Biochemist: The target is the antirepressor AbbA from Chloroflexota: MKKEAKCDVFCLVSDFLASDPTTEELLAFKFTDEMQERLGYLLYQNREAELTCEERHELNDYMRANRMLTKLKIKTELRMRGLPS

The starting nanobody, numbered sequentially along its chain, is: QVQLQESGGGLVQAGGSLRLSCAASGSLTSSNILGWYRQAPGKEREFVAGIFRRGYAIYADSVKGRFTISRDNAKNTVYLQMNSLKPEDTAVYYCAVIYWSIEGFGLRFDEEPTYWGQGTQVTVSS

Structural biologist: All structures and binding effects here are model predictions, so experiments might show something different.

Biochemist: Gly106Asn: good idea or bad idea for binding?

Structural biologist: Good idea; predicted affinity rises, and this becomes the working design. Glycine in CDR3 makes no steady contact, and asparagine only grazes the target's Leu43. That explains little, though replacing flexible glycine may steady the loop.

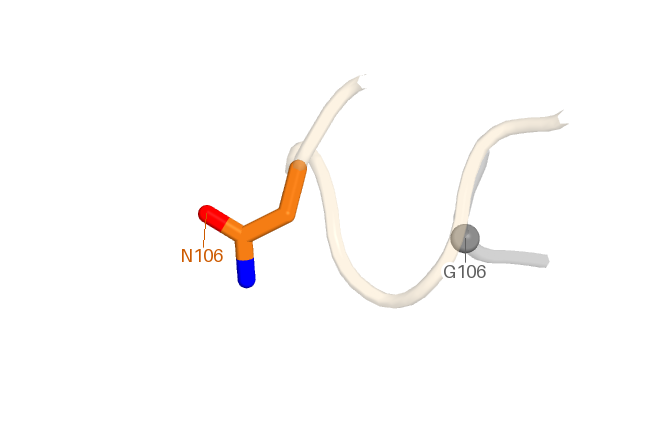
Gly106Asn, with the old binder overlaid on the new pose, in close-up colours of gray for old, orange for new and blue for target residues, none near enough to draw here. Only one of the repeated predictions is pictured each time, with dashes for its possible hydrogen bonds; some don't hold up in repeat predictions, and the text doesn't count them.

Biochemist: After Tyr56Gly + Ile102Tyr + Asn106Asp, how well does it bind?

Structural biologist: Far less well, by prediction, and the variant cannot be placed reliably. It removes a CDR2 ring from the target's Glu37, Arg38 and Tyr41, enlarges a CDR3 side chain nestled against Gln36, Leu39, Gly40 and Leu43, and adds charge near Leu43. Any of these could be responsible.

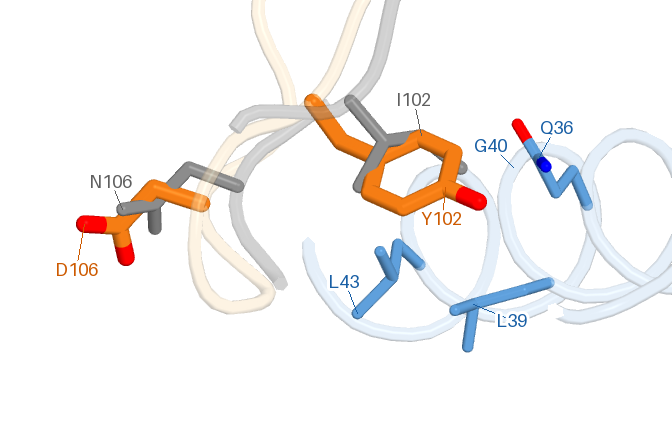
Ile102Tyr + Asn106Asp, with target Gln36, Leu39, Gly40 and Leu43.

Biochemist: True or false: Ser31Arg changes binding very little.

Structural biologist: True, as modelled, so the working design stands. Serine in CDR1 has no steady partner, whereas arginine forms a salt bridge with the target's Asp33 and a hydrogen bond to Gln36. These may merely repay the cost of shedding water and immobilizing a long side chain.

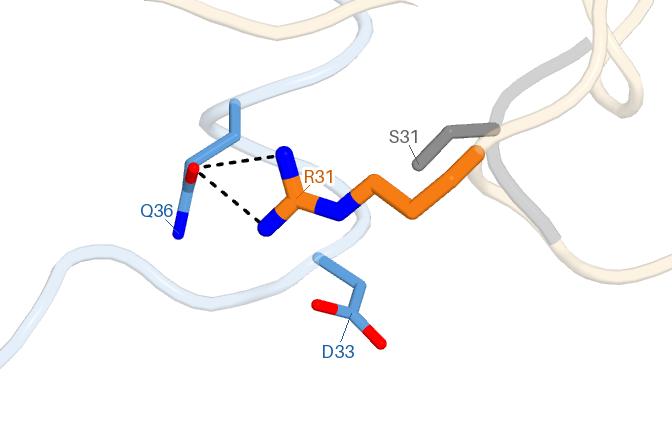
Ser31Arg, with target Asp33 and Gln36.

Biochemist: Does Ile102Leu make a better or a worse binder?

Structural biologist: A better one, by prediction, and it is carried forward. Leucine keeps the target's Gln36 and Leu39 but leaves Gly40 and Leu43, and the binder's Phe52 also leaves Gly40. Those losses don't explain a gain; perhaps leucine's branching fits this pose more comfortably.

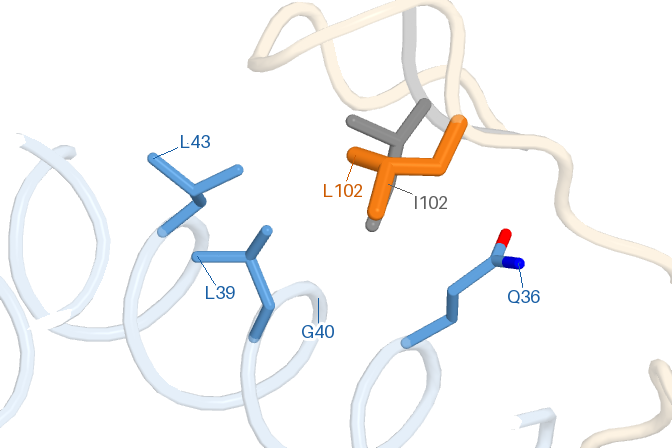
Ile102Leu, with target Gln36, Leu39, Gly40 and Leu43.

Biochemist: Is Phe105Pro a good idea?

Structural biologist: A bad one; predicted binding drops sharply. This CDR3 ring covers the target's Leu39, Leu43, Tyr62, Met63 and Asn66, while proline reaches only Met63. The binder's Arg54 also loses its salt bridge to target Glu37. Proline probably leaves a largely hydrophobic patch uncovered, and may distort the loop.

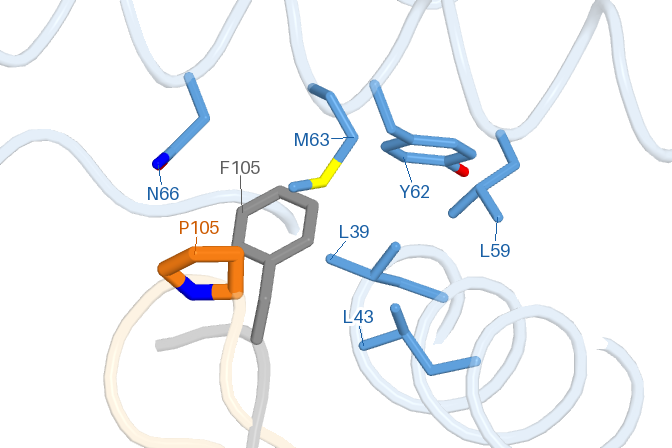
Phe105Pro, with target Leu39, Leu43, Tyr62, Met63 and Asn66.

Biochemist: How well does it bind after Tyr56Phe?

Structural biologist: Probably less well, the model says. Both rings lie against the target's Glu37, Arg38 and Tyr41, so the contacts don't explain it. Tyrosine's hydroxyl may suit these polar surroundings.

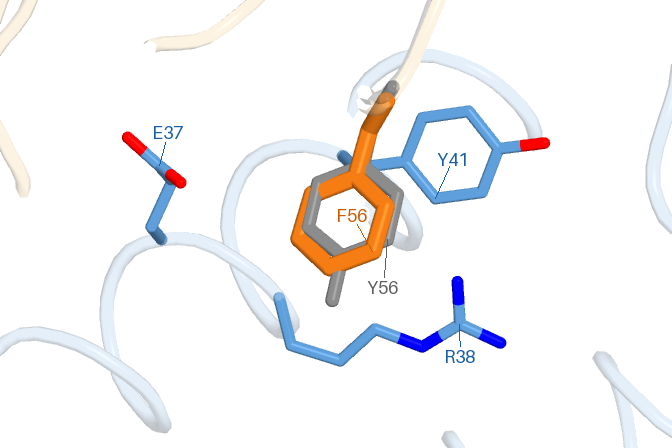
Tyr56Phe, with target Glu37, Arg38 and Tyr41.

Biochemist: True or false: Phe52Gln + Arg53Lys + Leu107Phe makes little difference.

Structural biologist: False; predicted binding deteriorates badly, with no trustworthy pose. In the working design, Phe52 rests on the target's Glu37 and Tyr41, and Arg53 makes a backbone hydrogen bond to Glu37. Leu107 fits against target Gly40, Leu43 and Tyr44, with a backbone hydrogen bond to Arg47. Losing one ring or crowding in another could hurt, but the effects are inseparable.

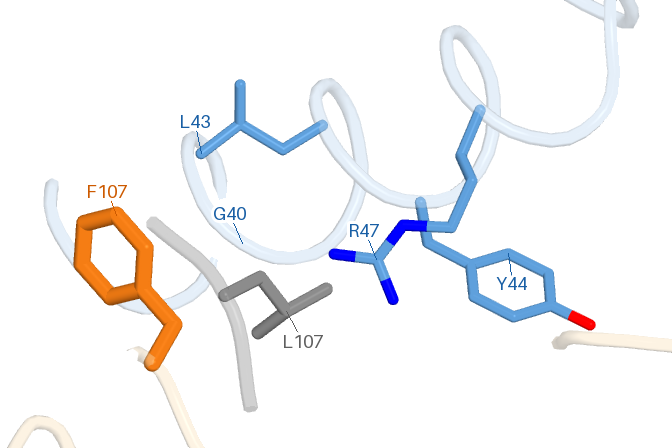
Leu107Phe overlaid on the earlier pose, with target Gly40, Leu43, Tyr44 and Arg47.

Biochemist: Better or worse with Arg53Lys + Ile58Lys + Phe105Met?

Structural biologist: Much worse, as computed. Lys53 preserves the backbone bond to the target's Glu37. Lys58 keeps target Tyr44 but trades Tyr41 for a salt bridge with Glu50. Met105 holds target Leu39, Met63 and Asn66 but loses Leu43 and Tyr62, and the binder's Leu107 leaves Gly40. The new charge pair apparently cannot offset the thinner packing.

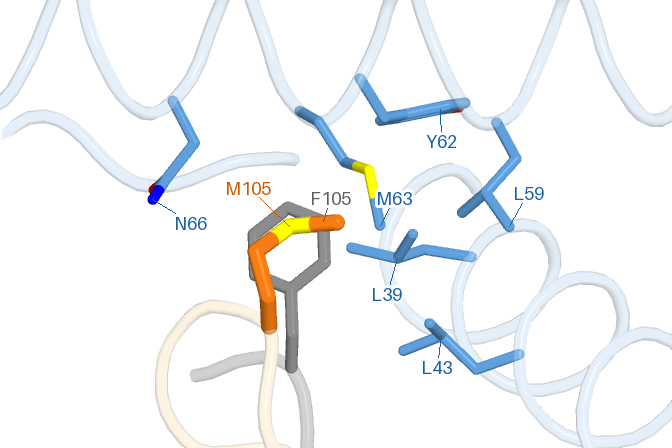
Phe105Met, with target Leu39, Leu43, Tyr62, Met63 and Asn66.

Biochemist: Trp100Phe: good idea or bad?

Structural biologist: Bad; modelled binding drops. Tryptophan in CDR3 spans the target's Gln36 and Glu37, while the smaller ring touches only Glu37. The binder's Ser30 gains a hydrogen bond to target Asp33, but its Arg53 and Arg54 lose their backbone bond and salt bridge to Glu37, respectively. Tryptophan may brace that cluster.

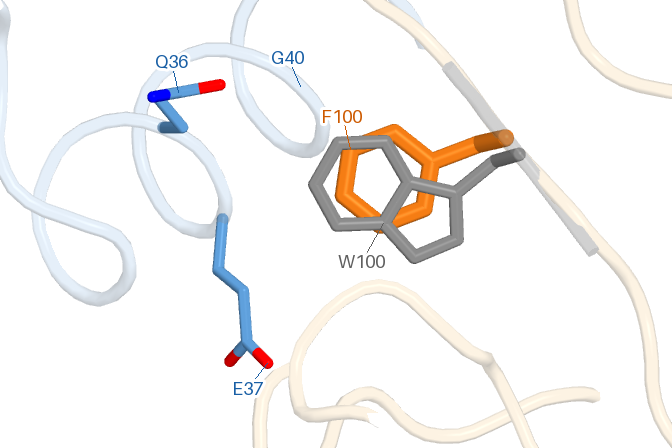
Trp100Phe, with target Gln36, Glu37 and Gly40.

Biochemist: After Arg53Ser + Ile58Val + Leu102Ile, how does it bind?

Structural biologist: Less well, by prediction. Ser53 keeps the backbone bond to the target's Glu37 and adds a hydrogen bond there, and Val58 still meets Tyr41 and Tyr44. Ile102 exchanges target Gln36 for Gly40 and Leu43, while the binder's Phe105 loses Leu43 and its Leu107 loses Gly40. Neighbouring CDR3 side chains may compete for this surface, though no single mutation can be blamed.

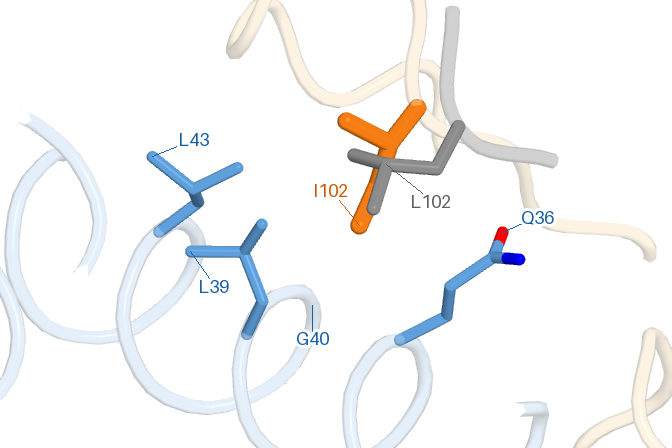
Leu102Ile, with target Gln36, Leu39, Gly40 and Leu43.

Biochemist: True or false: Phe52Trp + Ile58Ala + Phe105Val leaves binding much the same.

Structural biologist: False; it is predicted to weaken. Trp52 extends onto the target's Gly40 and Tyr44, but Ala58 loses Tyr41, and Val105 retains only Met63 and Asn66. Near target Glu50, the binder's framework loses both Lys64's salt bridge and Asp61's like-charge encounter. The bigger ring seemingly cannot compensate for shrinking elsewhere.

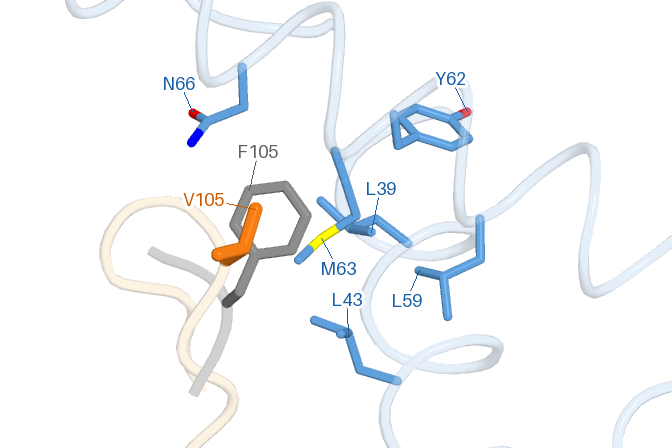
Phe105Val, with target Leu39, Leu43, Tyr62, Met63 and Asn66.

Biochemist: Does Arg53Gln give a better or a worse binder?

Structural biologist: Neither; predicted binding stays comparable, and arginine remains. The bond to the target's Glu37 persists, as it does with lysine and serine. It runs through the backbone, which probably makes this side chain less important.

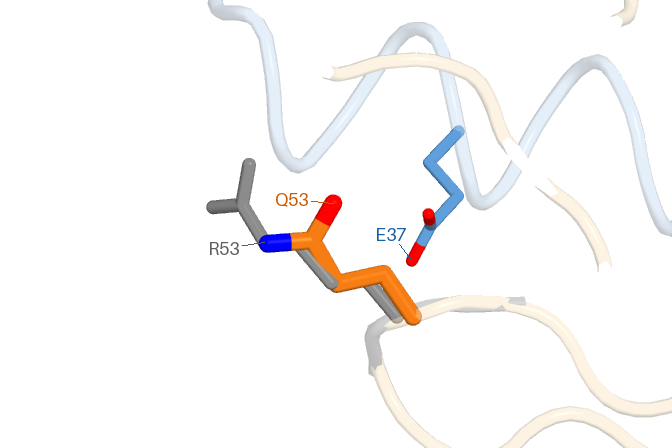
Arg53Gln, with target Glu37.

Biochemist: Is Ile58Gly good or bad for binding?

Structural biologist: Bad; computed affinity falls steeply. Isoleucine in CDR2 sits against the target's Tyr41 and Tyr44, whereas glycine merely brushes Tyr41 and Gln45. The binder's Lys64 also loses its salt bridge to target Glu50. Those tyrosines seem to need a substantial hydrophobic partner.

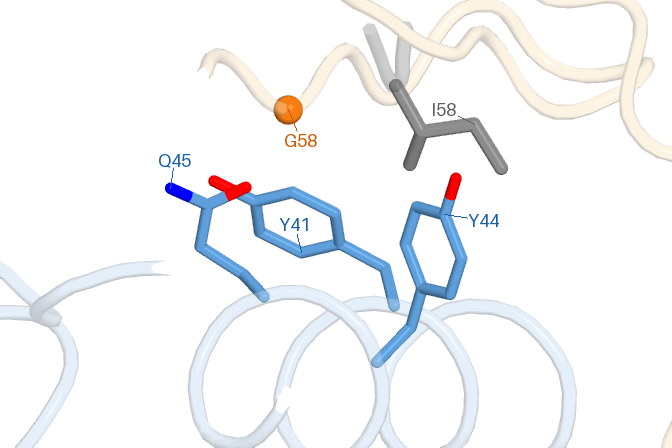
Ile58Gly, with target Tyr41, Tyr44 and Gln45.

Biochemist: How well does it bind after Arg54Lys?

Structural biologist: Less well, the model suggests. Lysine preserves the packing against the target's Glu34 and Glu37 and the backbone bond to Glu37, but loses the salt bridge. Positive charge alone seems insufficient; arginine's longer reach and forked tip probably suit that carboxylate.

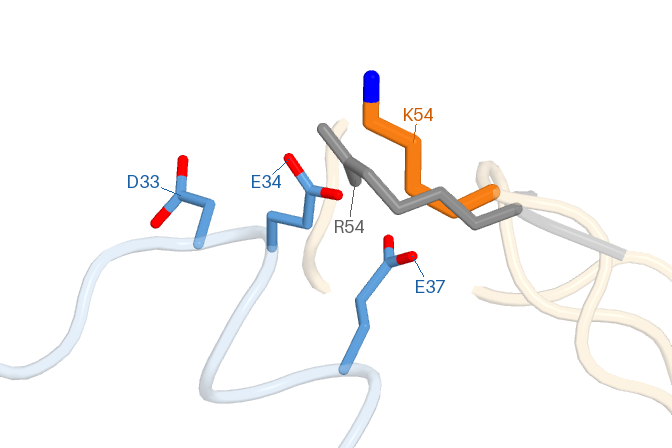
Arg54Lys, with target Asp33, Glu34 and Glu37.

Biochemist: True or false: Tyr56Asp hardly affects binding.

Structural biologist: False; predicted binding declines. Aspartate forms a salt bridge with the target's Arg38 and still touches Tyr41, but gives up packing on Glu37 and Arg38. Taken with the phenylalanine variant, this suggests that both ring and hydroxyl matter.

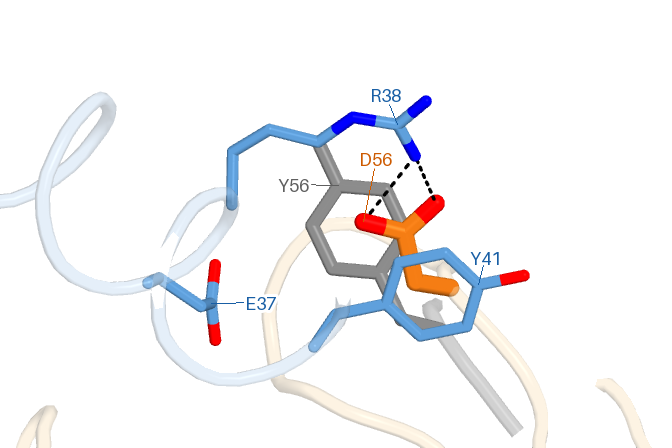
Tyr56Asp, with target Glu37, Arg38 and Tyr41.

Biochemist: Better or worse with Phe52Glu?

Structural biologist: Far worse, by prediction, and the pose is uncertain. A ring resting on the target's Glu37 and Tyr41 becomes a negative charge, which plausibly sacrifices packing and repels Glu37.

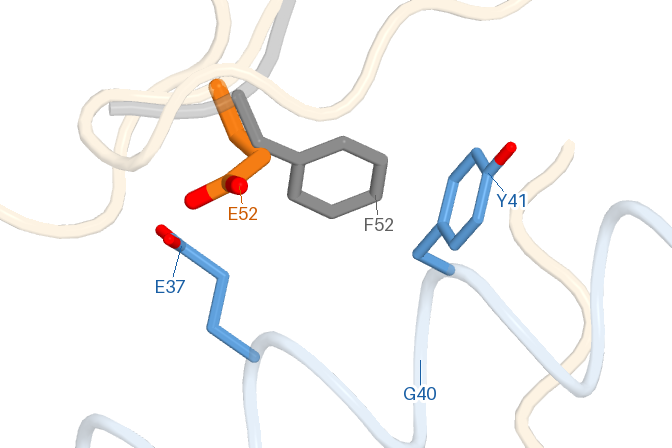
Phe52Glu overlaid on the earlier pose, with target Glu37, Gly40 and Tyr41.

Biochemist: Leu102Ile + Pro113Val + Thr114Val: good idea or bad?

Structural biologist: Good; predicted affinity rises, making this the working design. The pose shifts, and Ile102 keeps the target's Leu39 while swapping Gln36 for Gly40 and Leu43. The binder's Phe52 regains Gly40, its Leu107 reaches Met63, and its Phe105 leaves Leu39 but gains a backbone hydrogen bond to Asn66. Framework Asp61 and Lys64 part from target Glu50.

Positions 113 and 114 make no steady target contact before or after. Since isoleucine earlier trailed leucine, the valines may act indirectly by reshaping CDR3, but no variant isolates them.

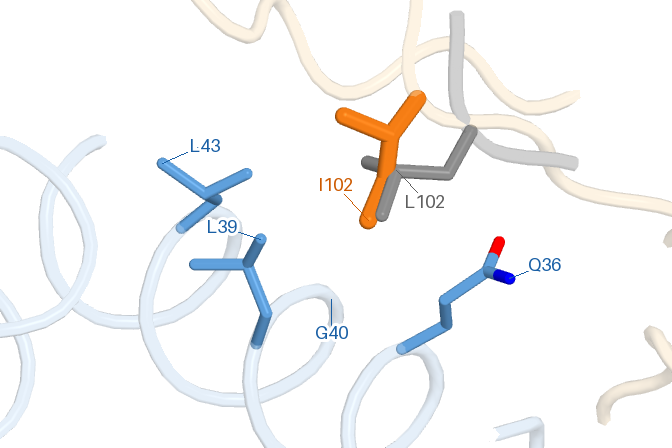
Leu102Ile, with target Gln36, Leu39, Gly40 and Leu43.

Biochemist: Which design is best overall?

Structural biologist: That one, with a confidently modelled interface and far better predicted binding than the start. Its net mutations are Gly106Asn + Pro113Val + Thr114Val: QVQLQESGGGLVQAGGSLRLSCAASGSLTSSNILGWYRQAPGKEREFVAGIFRRGYAIYADSVKGRFTISRDNAKNTVYLQMNSLKPEDTAVYYCAVIYWSIEGFNLRFDEEVVYWGQGTQVTVSS

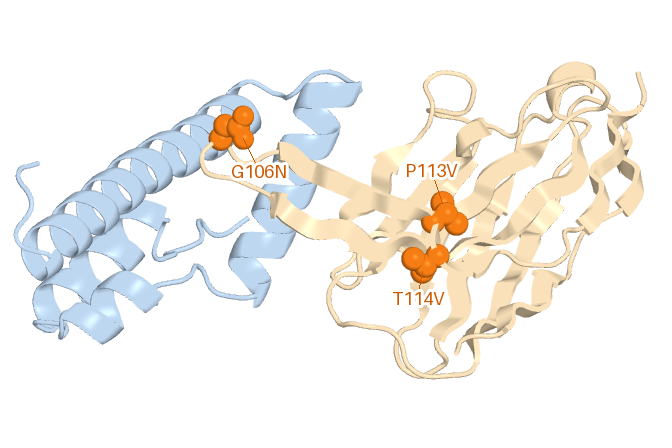
The final complex, with the target pale blue, the binder pale orange and side chains differing from the start as orange spheres.

Biochemist: So what does this target want from a binder?

Structural biologist: The predictions favor broad packing along its helices, with polar anchors around Glu37. In CDR2, that means an aromatic ring at 52, arginine at 54, tyrosine at 56 and isoleucine at 58, together covering target Glu34 to Tyr44. Position 53 bonds through its backbone and tolerates glutamine.

In CDR3, they favor tryptophan at 100, leucine or isoleucine at 102 depending on the surrounding loop, asparagine over glycine at 106, and phenylalanine at 105. The binder's Leu107 and Phe109 also cover target Leu43, and its Glu111 pairs with Arg47, though none of these is varied alone.

They argue against shrinking the packing side chains, placing acid at 52, or trading packing for a salt bridge.